Nanobody substitutions against a DUF1488 family protein

The target was a DUF1488 family protein from Burkholderiaceae: MSSHSLIWAAVPHNSDGVVFQIRIVHGLQRFHVSRRALEDAFDLEPRASDAKQLQHFYSHLTRILARAGEKRSICGSDTVPLQAADFTSTSRESFTSSRHAMA

The starting nanobody, numbered sequentially rather than by an antibody scheme, was: QLQLVESGGGLVQAGGSLRLSCTASGFMRSMGWFRQGPGKEREFVASINNLDGSTYYADSVKGRFTISRDNAKNTLYLQMNSLKSEDTAVYYCAAGNGPRLTRASQAQYWGKGTRVTVSS

Structure prediction before any mutation:
């Protein structure tokens, strides 16, 4: 079950990504996904307009909200930043058995 | 928080024109205008989806009012032509995170309003 729902999202005046707020069981939490995160993790073009940034945000909303929920539980600040590393991949398990060694 | 500041209201004679402006401190998916006349509930006037450009108008203003946006200035406009006394109201800028903003319950942010008075 989803423990979060989007309350609002906006590109801030400095055009650096998207600031948004989600509702959780015990309150509200604000996040900022940076322009750089959108570029590096979601293939946003360099120098994208505010409309393009917000469009990318909505196109990837499910993944962004999932990572926001995970990072929220660790961080206590008023606005939690989401950086490219929060979305790369595949976090890495150095899990050797998963390589299915082609051997 | 997103801030919305309306301007451009005033006194105008019936049949005249007026342009309202709303400057926003950020860019949201949908923005629009609502109004509240004396003794009436706040009602939808016009809105625009900032991502795909779709526009929506109340029947009472179609053909007379035009909503538009200047993305470089982050400013929403309402061009009001052929004004009538029944257009007298406080006009509110609103913004929402959904694809269509046509009901007040869909707005997440509101401006303080700008008064328009149409005299006969």
């Amino acid at each position: 079950m989803s423990s979060h729902s989007l309350i609002w999202a906006a590109v801030p005046h400095n055009s650096d990504g998207v600031v948004f707020q989600i509702r959780i069981v015990h309150g509200l939490q604000r996040f900022h996904v940076s322009r750089r995160a959108l570029e590096d993790a979601f293939d946003l073009e360099p120098r994208a307009s505010d409309a393009k940034q917000l469009q990318h945000f909505y196109s990837h909303l499910t993944r962004i909200l999932a990572r926001a929920g995970e990072k929220r539980s660790i961080c206590g600040s008023d606005t939690v930043p989401l950086q490219a590393a929060d979305f790369t991949s595949t976090s890495r398990e150095s899990f050797t058995s998963s390589r299915h060694a082609m051997a | 928080q997103l801030q919305l500041v309306e301007s451009g209201g005033g006194l105008v004679q019936a049949g005249g024109s007026l342009r309202l402006s709303c400057t926003a401190s950020g860019f949201m998916r949908s923005m629009g205008w609502f109004r509240q006349g004396p003794g009436k509930e706040r009602e939808f006037v016009a809105s625009i989806n900032n991502l795909d450009g779709s526009t929506y108008y109340a029947d009472s203003v179609k053909g007379r009012f035009t909503i538009s946006r200047d993305n470089a200035k982050n400013t929403l406009y309402l061009q009001m032509n052929s004004l009538k006394s029944e257009d007298t109201a406080v006009y509110y800028c609103a913004a929402g995170n959904g694809p269509r903003l046509t009901r007040a319950s869909q707005a997440q942010y509101w401006g303080k309003g700008t008064r328009v008075t149409v005299s006969s």

All structures and binding effects below were computed rather than measured, so experiments could tell a different story.

1. The first mutant was R29I, replacing a binder arginine that rested against target Y58. It was flagged for a large predicted loss of affinity relative to the starting design, and it could not be placed reliably on the target. A stiff, β-branched isoleucine may have fitted poorly where a flexible arginine could lie along the ring.

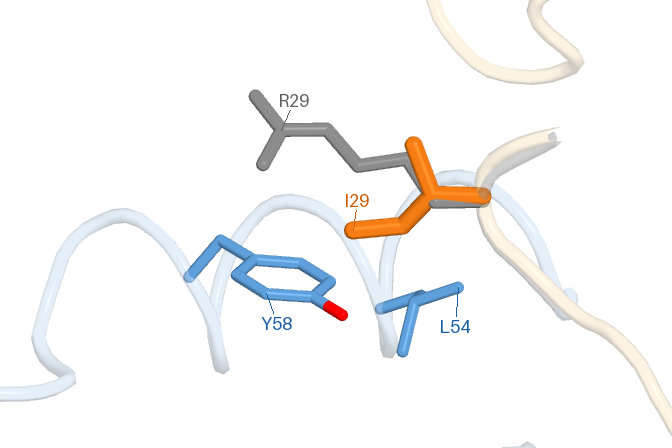
R29I laid onto the earlier pose, with the old side chain in gray, the new one in orange, and target L54 and Y58 in blue. Each close-up shows one of several predicted models, with close polar atoms joined by dashes; the description keeps to bonds found in a majority of the models.

2. N97I changed an asparagine that touched target W8 and hydrogen-bonded to the target I7 backbone, while its own backbone bonded to target Y58. This mutant was predicted to bind worse than the current lead, still the starting design. Its binding geometry was uncertain, but losing a side chain able to hydrogen-bond to the target strand was a plausible cause.

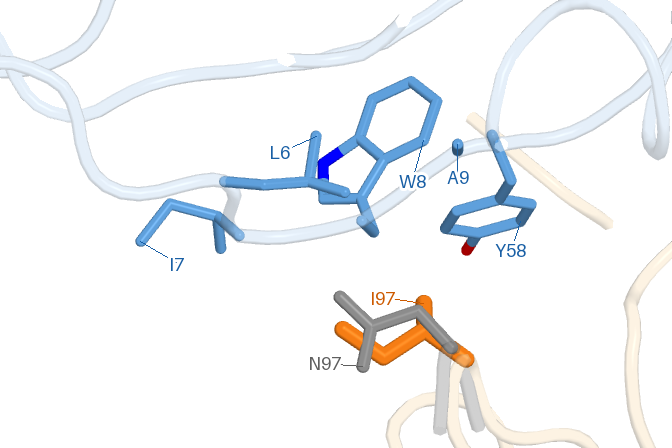
N97I beside target L6, I7, W8, A9 and Y58.

3. N50L+L51Y+N97A altered the same asparagine along with binder N50, which grazed target A51, and binder L51, which sat on the target helix at A51, L54 and Q55. The computed verdict was a large loss. No dependable complex emerged. Crowding at the helix or a lost strand hydrogen bond could each have contributed.

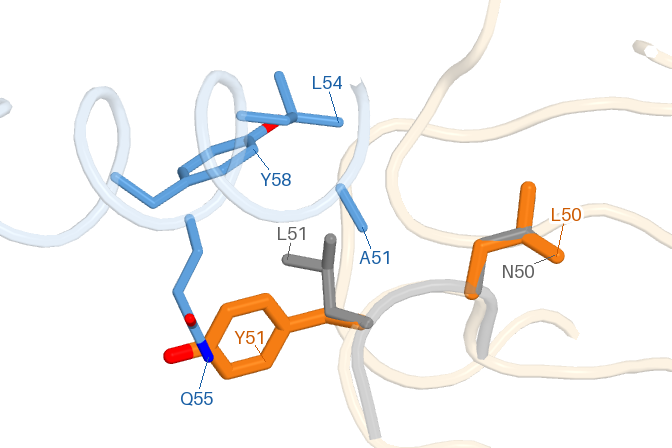
L51Y and N50L laid onto the earlier pose, near target A51, L54, Q55 and Y58.

4. M28Y+N50Y+L51H changed those two helix-facing positions plus binder M28, which contacted target W8 and A10. Carrying these substitutions, the binder was expected to interact far more weakly than the current lead. Its placement was unresolved. The new rings may have been too bulky, although none was tested separately.

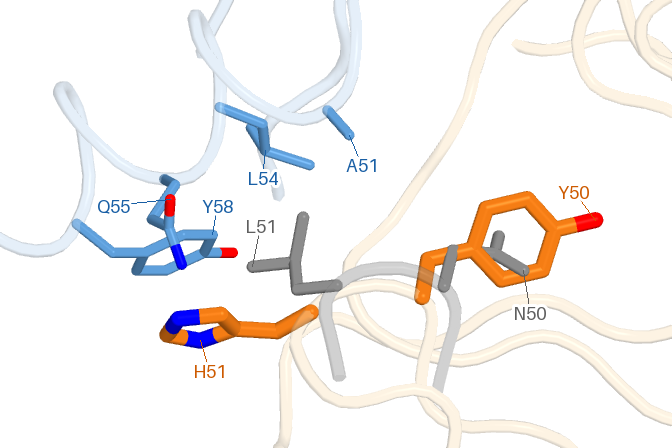
L51H and N50Y superimposed on the earlier pose, with target A51, L54, Q55 and Y58.

5. N97Y put a large aromatic residue in place of the asparagine that engaged target I7, W8 and Y58. The predicted binding verdict was unfavorable. With no trustworthy structure to inspect, one inference was that tyrosine held its polar group too far out to reproduce the bond to the target backbone.

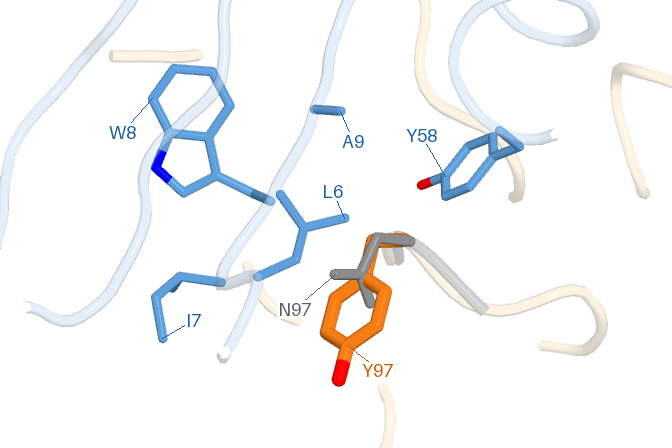
N97Y with target L6 through A9 and Y58.

6. R29N+N97Q+Y109N changed the arginine on target Y58, the asparagine bonded to target I7, and binder Y109, which both touched and hydrogen-bonded to target W8. In terms of modelled binding, the mutant was far inferior to the current lead. It found no convincing orientation. Keeping these positions polar was apparently not enough, though the blame could not be divided among them.

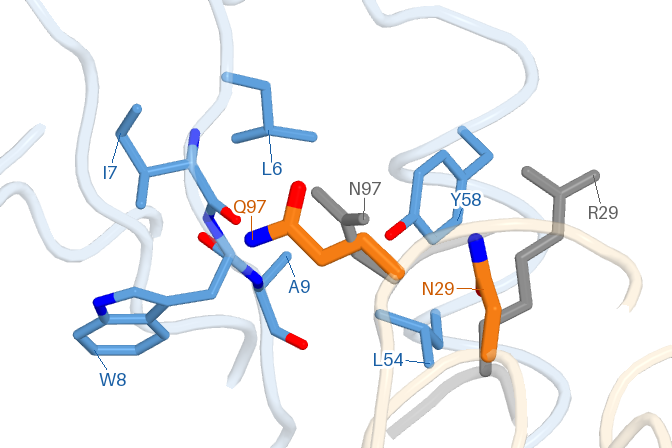
N97Q and R29N laid onto the earlier pose, with target L6 through A9, L54 and Y58.

7. G98P replaced a binder glycine that had no lasting contact with the target. It was flagged for a predicted affinity gain and became the current lead. The proline made no steady contact either, but binder L51 now reached target Y58, and binder N97 settled against target L6 and I7. N97 lost its bond to the I7 backbone and its own backbone bond to Y58, while binder Y109 lost its bond to target W8. Proline restricts the backbone, so it may have favored a loop shape whose closer packing outweighed those losses.

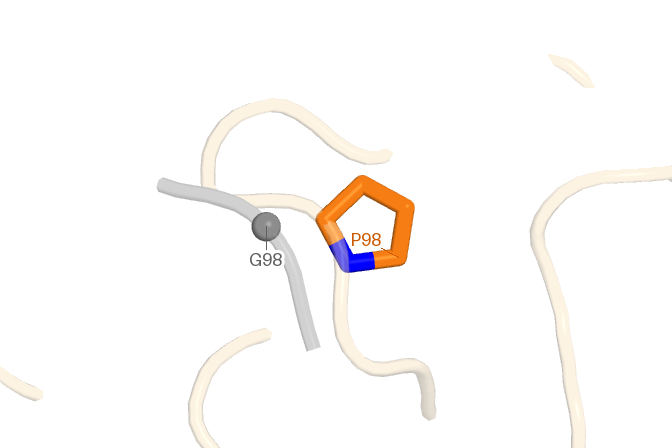
G98P, with no target residue close enough to be drawn.

8. Q108L swapped a binder glutamine lying against target W8 for a hydrophobic residue of similar size. The interface was predicted to bind far worse than that of the current lead, and its geometry could not be pinned down. Leucine's branched tip may have suited the tryptophan less well than a flat amide did.

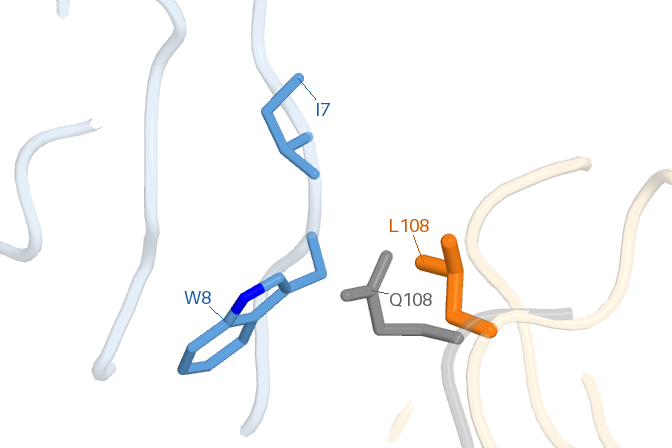
Q108L next to target I7 and W8.

9. N97H replaced an asparagine that, in the current lead, touched target L6, I7 and W8 and hydrogen-bonded to target Y58. The computed verdict was a gain, so N97H was carried forward with G98P. Histidine kept the strand packing and bonded to the target L6 backbone, though the Y58 bond was absent, and binder Q108 gained packing against target I7. A compact ring with hydrogen-bonding nitrogens probably suited this spot better than isoleucine or tyrosine, although those were tested before P98 was present.

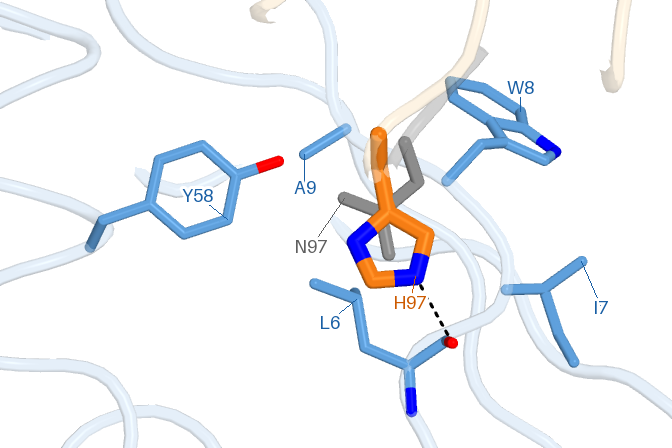
N97H among target L6, I7, W8, A9 and Y58.

10. Q108F changed a glutamine that now leaned on target I7 and W8 and hydrogen-bonded to the I7 backbone. Carrying it, the binder formed a predicted interaction that roughly matched the current lead's, and the substitution was not kept. Phenylalanine touched the same residues without the hydrogen bond, so its flat ring may have just compensated for that loss.

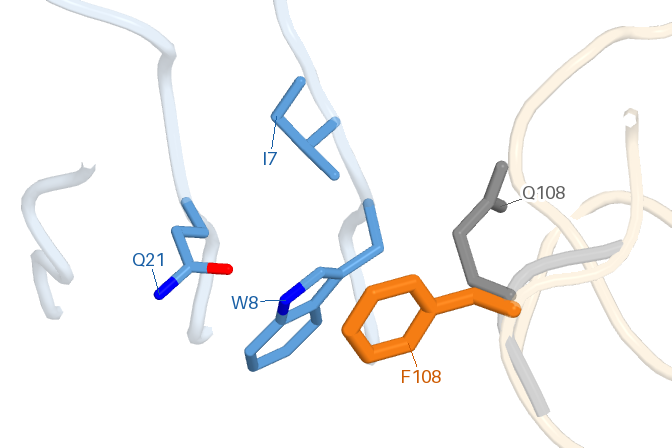
Q108F with target I7, W8 and Q21.

11. R29G removed the binder side chain that lay against target Y58. Here the modelled binding verdict was unfavorable. Glycine only brushed target L54, although binder H97 gained a hydrogen bond to Y58 and binder P98 came to rest on that ring. These gains seemingly failed to offset the missing side chain or the added backbone flexibility.

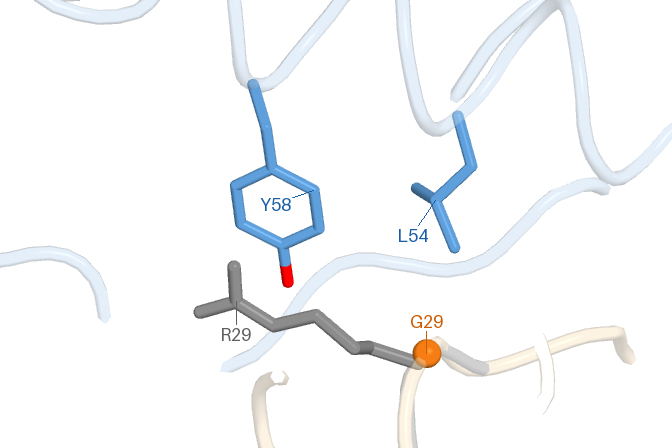
R29G near target L54 and Y58.

12. R29I came up again, now on the G98P+N97H background, where the arginine still contacted target Y58. For predicted binding, the mutant was far inferior to the current lead. Once more no reliable complex formed, suggesting a problem with isoleucine at this position that the changed loop did not relieve.

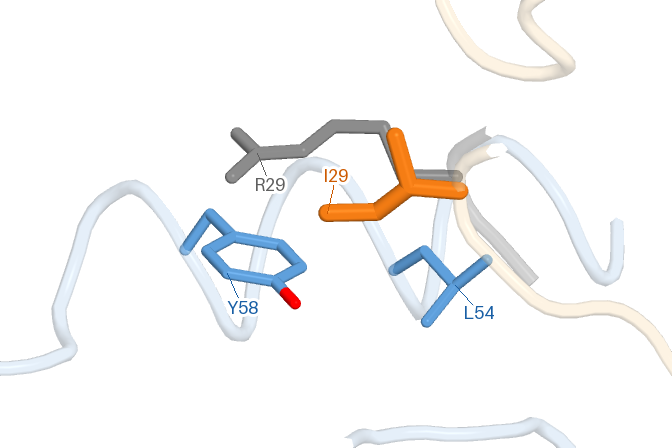
R29I alongside target L54 and Y58.

13. G26V+R29S+Y109L changed a glycine that skimmed target V11, the arginine on target Y58 and the tyrosine on target W8. It was flagged for a predicted affinity loss. Binder V26 met target A10, but S29 scarcely reached target L54 and Y58, L109 made no steady contact, and Q108 came off W8. Binder L2 picked up W8, while H97 and P98 engaged Y58. Poorer overall coverage of the two target rings may have been responsible, but no substitution was isolated.

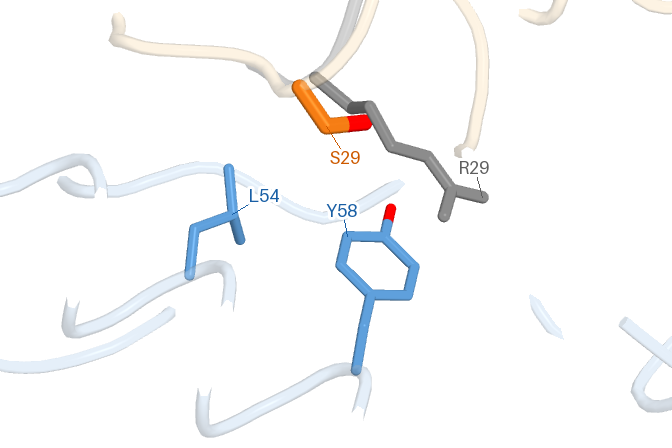
R29S with target L54 and Y58.

14. R29A+A104V+Q108F changed the arginine on target Y58, an alanine with no stable target contact, and the glutamine on target I7 and W8. The computed verdict was a large gain, and this mutant became the current lead. Binder A29 still touched Y58, V104 stayed off the interface, and F108 covered I7 and W8 without glutamine's hydrogen bond. Binder H97 gained bonds to the I7 backbone and Y58, and L2 met W8 as Y109 left it. Since Q108F alone had been about neutral, the benefit presumably required one or both of the other substitutions, perhaps by letting the loops seat more closely.

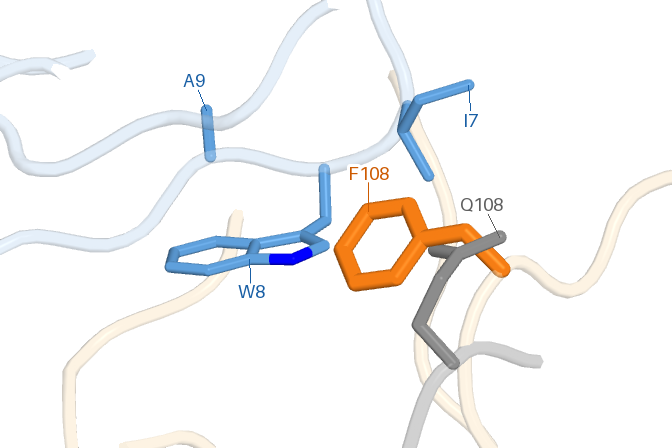
Q108F beside target I7, W8 and A9.

15. F27Y+P98T+F108I changed three contacting residues. Binder F27 nestled among target V11, D50, A51 and L54, with a backbone-to-backbone hydrogen bond to V11, while P98 touched target Y58 and F108 touched target I7 and W8. With these substitutions, the expected interaction was far weaker than the current lead's. No clear binding mode emerged, and the added hydroxyl, a looser loop and the lost ring were all possible causes.

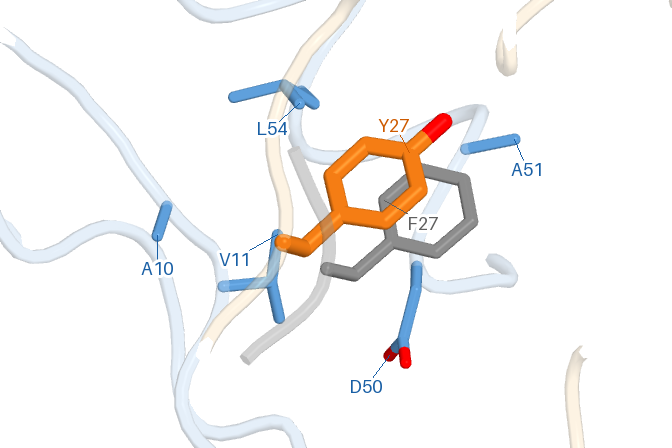
F27Y laid onto the earlier pose, with target A10, V11, D50, A51 and L54.

16. F27W enlarged the binder ring sitting between target V11 and the helix residues D50, A51 and L54. The predicted binding verdict was strongly unfavorable. The mutant could not be positioned with confidence, but a site with room for phenylalanine and little more would fit both this result and the preceding one.

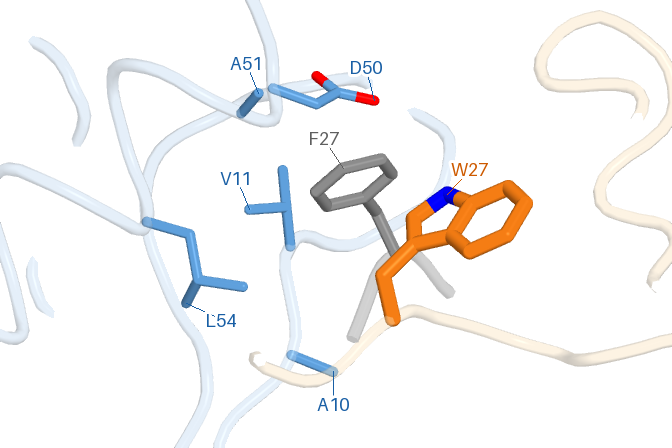
F27W superimposed on the earlier pose, among target A10, V11, D50, A51 and L54.

17. F108I, on its own, replaced the ring covering target I7 and W8. In terms of expected binding, it left the binder far inferior to the current lead. Isoleucine kept W8 but lost I7, and binder H97 no longer packed against target Y58. Together with Q108L, this suggested that a flat group with enough reach mattered more here than hydrophobicity.

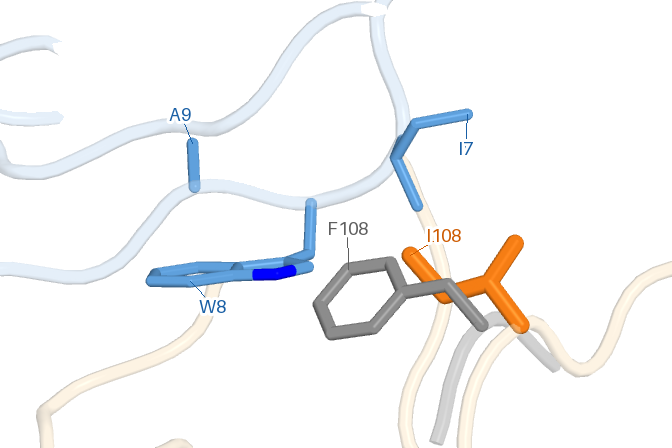
F108I near target I7, W8 and A9.

18. G26D+A29M+L51V changed the glycine skimming target V11, the alanine on target Y58 and the leucine on target A51, L54 and Q55. This mutant was predicted to bind far worse than the current lead, and it gave no dependable arrangement. A new charge, more bulk beside Y58 or a shorter reach to the helix could each have played a part.

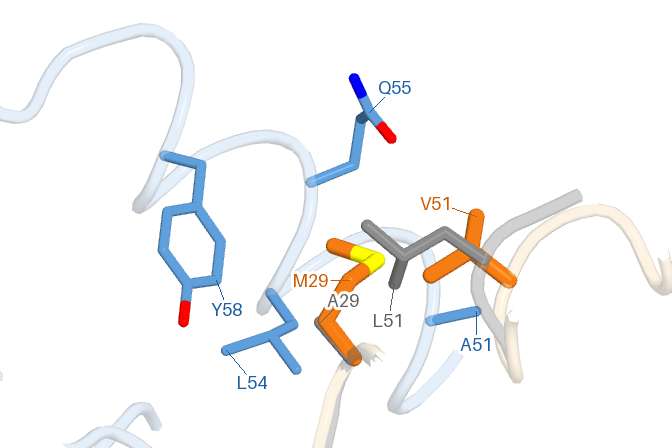
L51V and A29M laid onto the earlier pose, with target A51, L54, Q55 and Y58.

The best design overall was mutant 14, which carried R29A+N97H+G98P+A104V+Q108F. It had a confidently modelled interface and was predicted to bind far better than the starting nanobody.

Its sequence was: QLQLVESGGGLVQAGGSLRLSCTASGFMASMGWFRQGPGKEREFVASINNLDGSTYYADSVKGRFTISRDNAKNTLYLQMNSLKSEDTAVYYCAAGHPPRLTRVSQAFYWGKGTRVTVSS

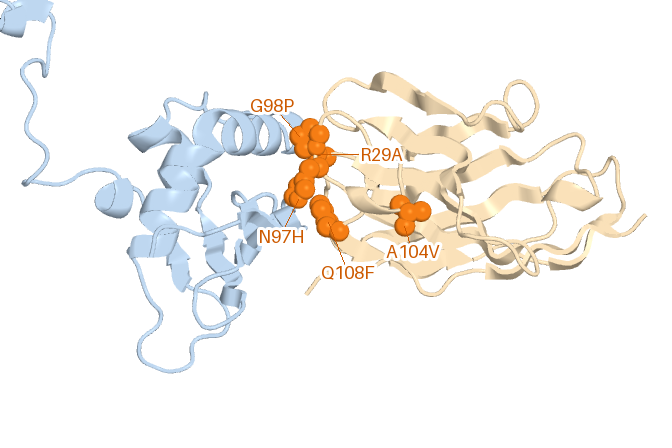
The whole final complex, with the target in pale blue, the binder in pale orange, and side chains that differ from the start as orange spheres.

The predictions favored a binder that covered both the target strand around W8 and the helical face from D50 to Y58. Binder H97 bridged them, touching target L6, W8 and Y58 and hydrogen-bonding to Y58 and the I7 backbone, with a rigid P98 beside it. Position 108 did best with a flat side chain, phenylalanine or glutamine, against target I7 and W8. Binder F27 and L51 supplied hydrophobic contact with the helix, while L2 and M28 covered target W8 and A10, respectively. A small alanine at 29 sufficed against Y58, although it was only tested together with A104V and Q108F.

The predictions argued against isoleucine or glycine at binder position 29, isoleucine or tyrosine at 97, leucine or isoleucine at 108, and a ring larger than phenylalanine at 27. Replacing binder M28 or L51 also fared badly, but only in combinations, so the case for keeping those two was less direct.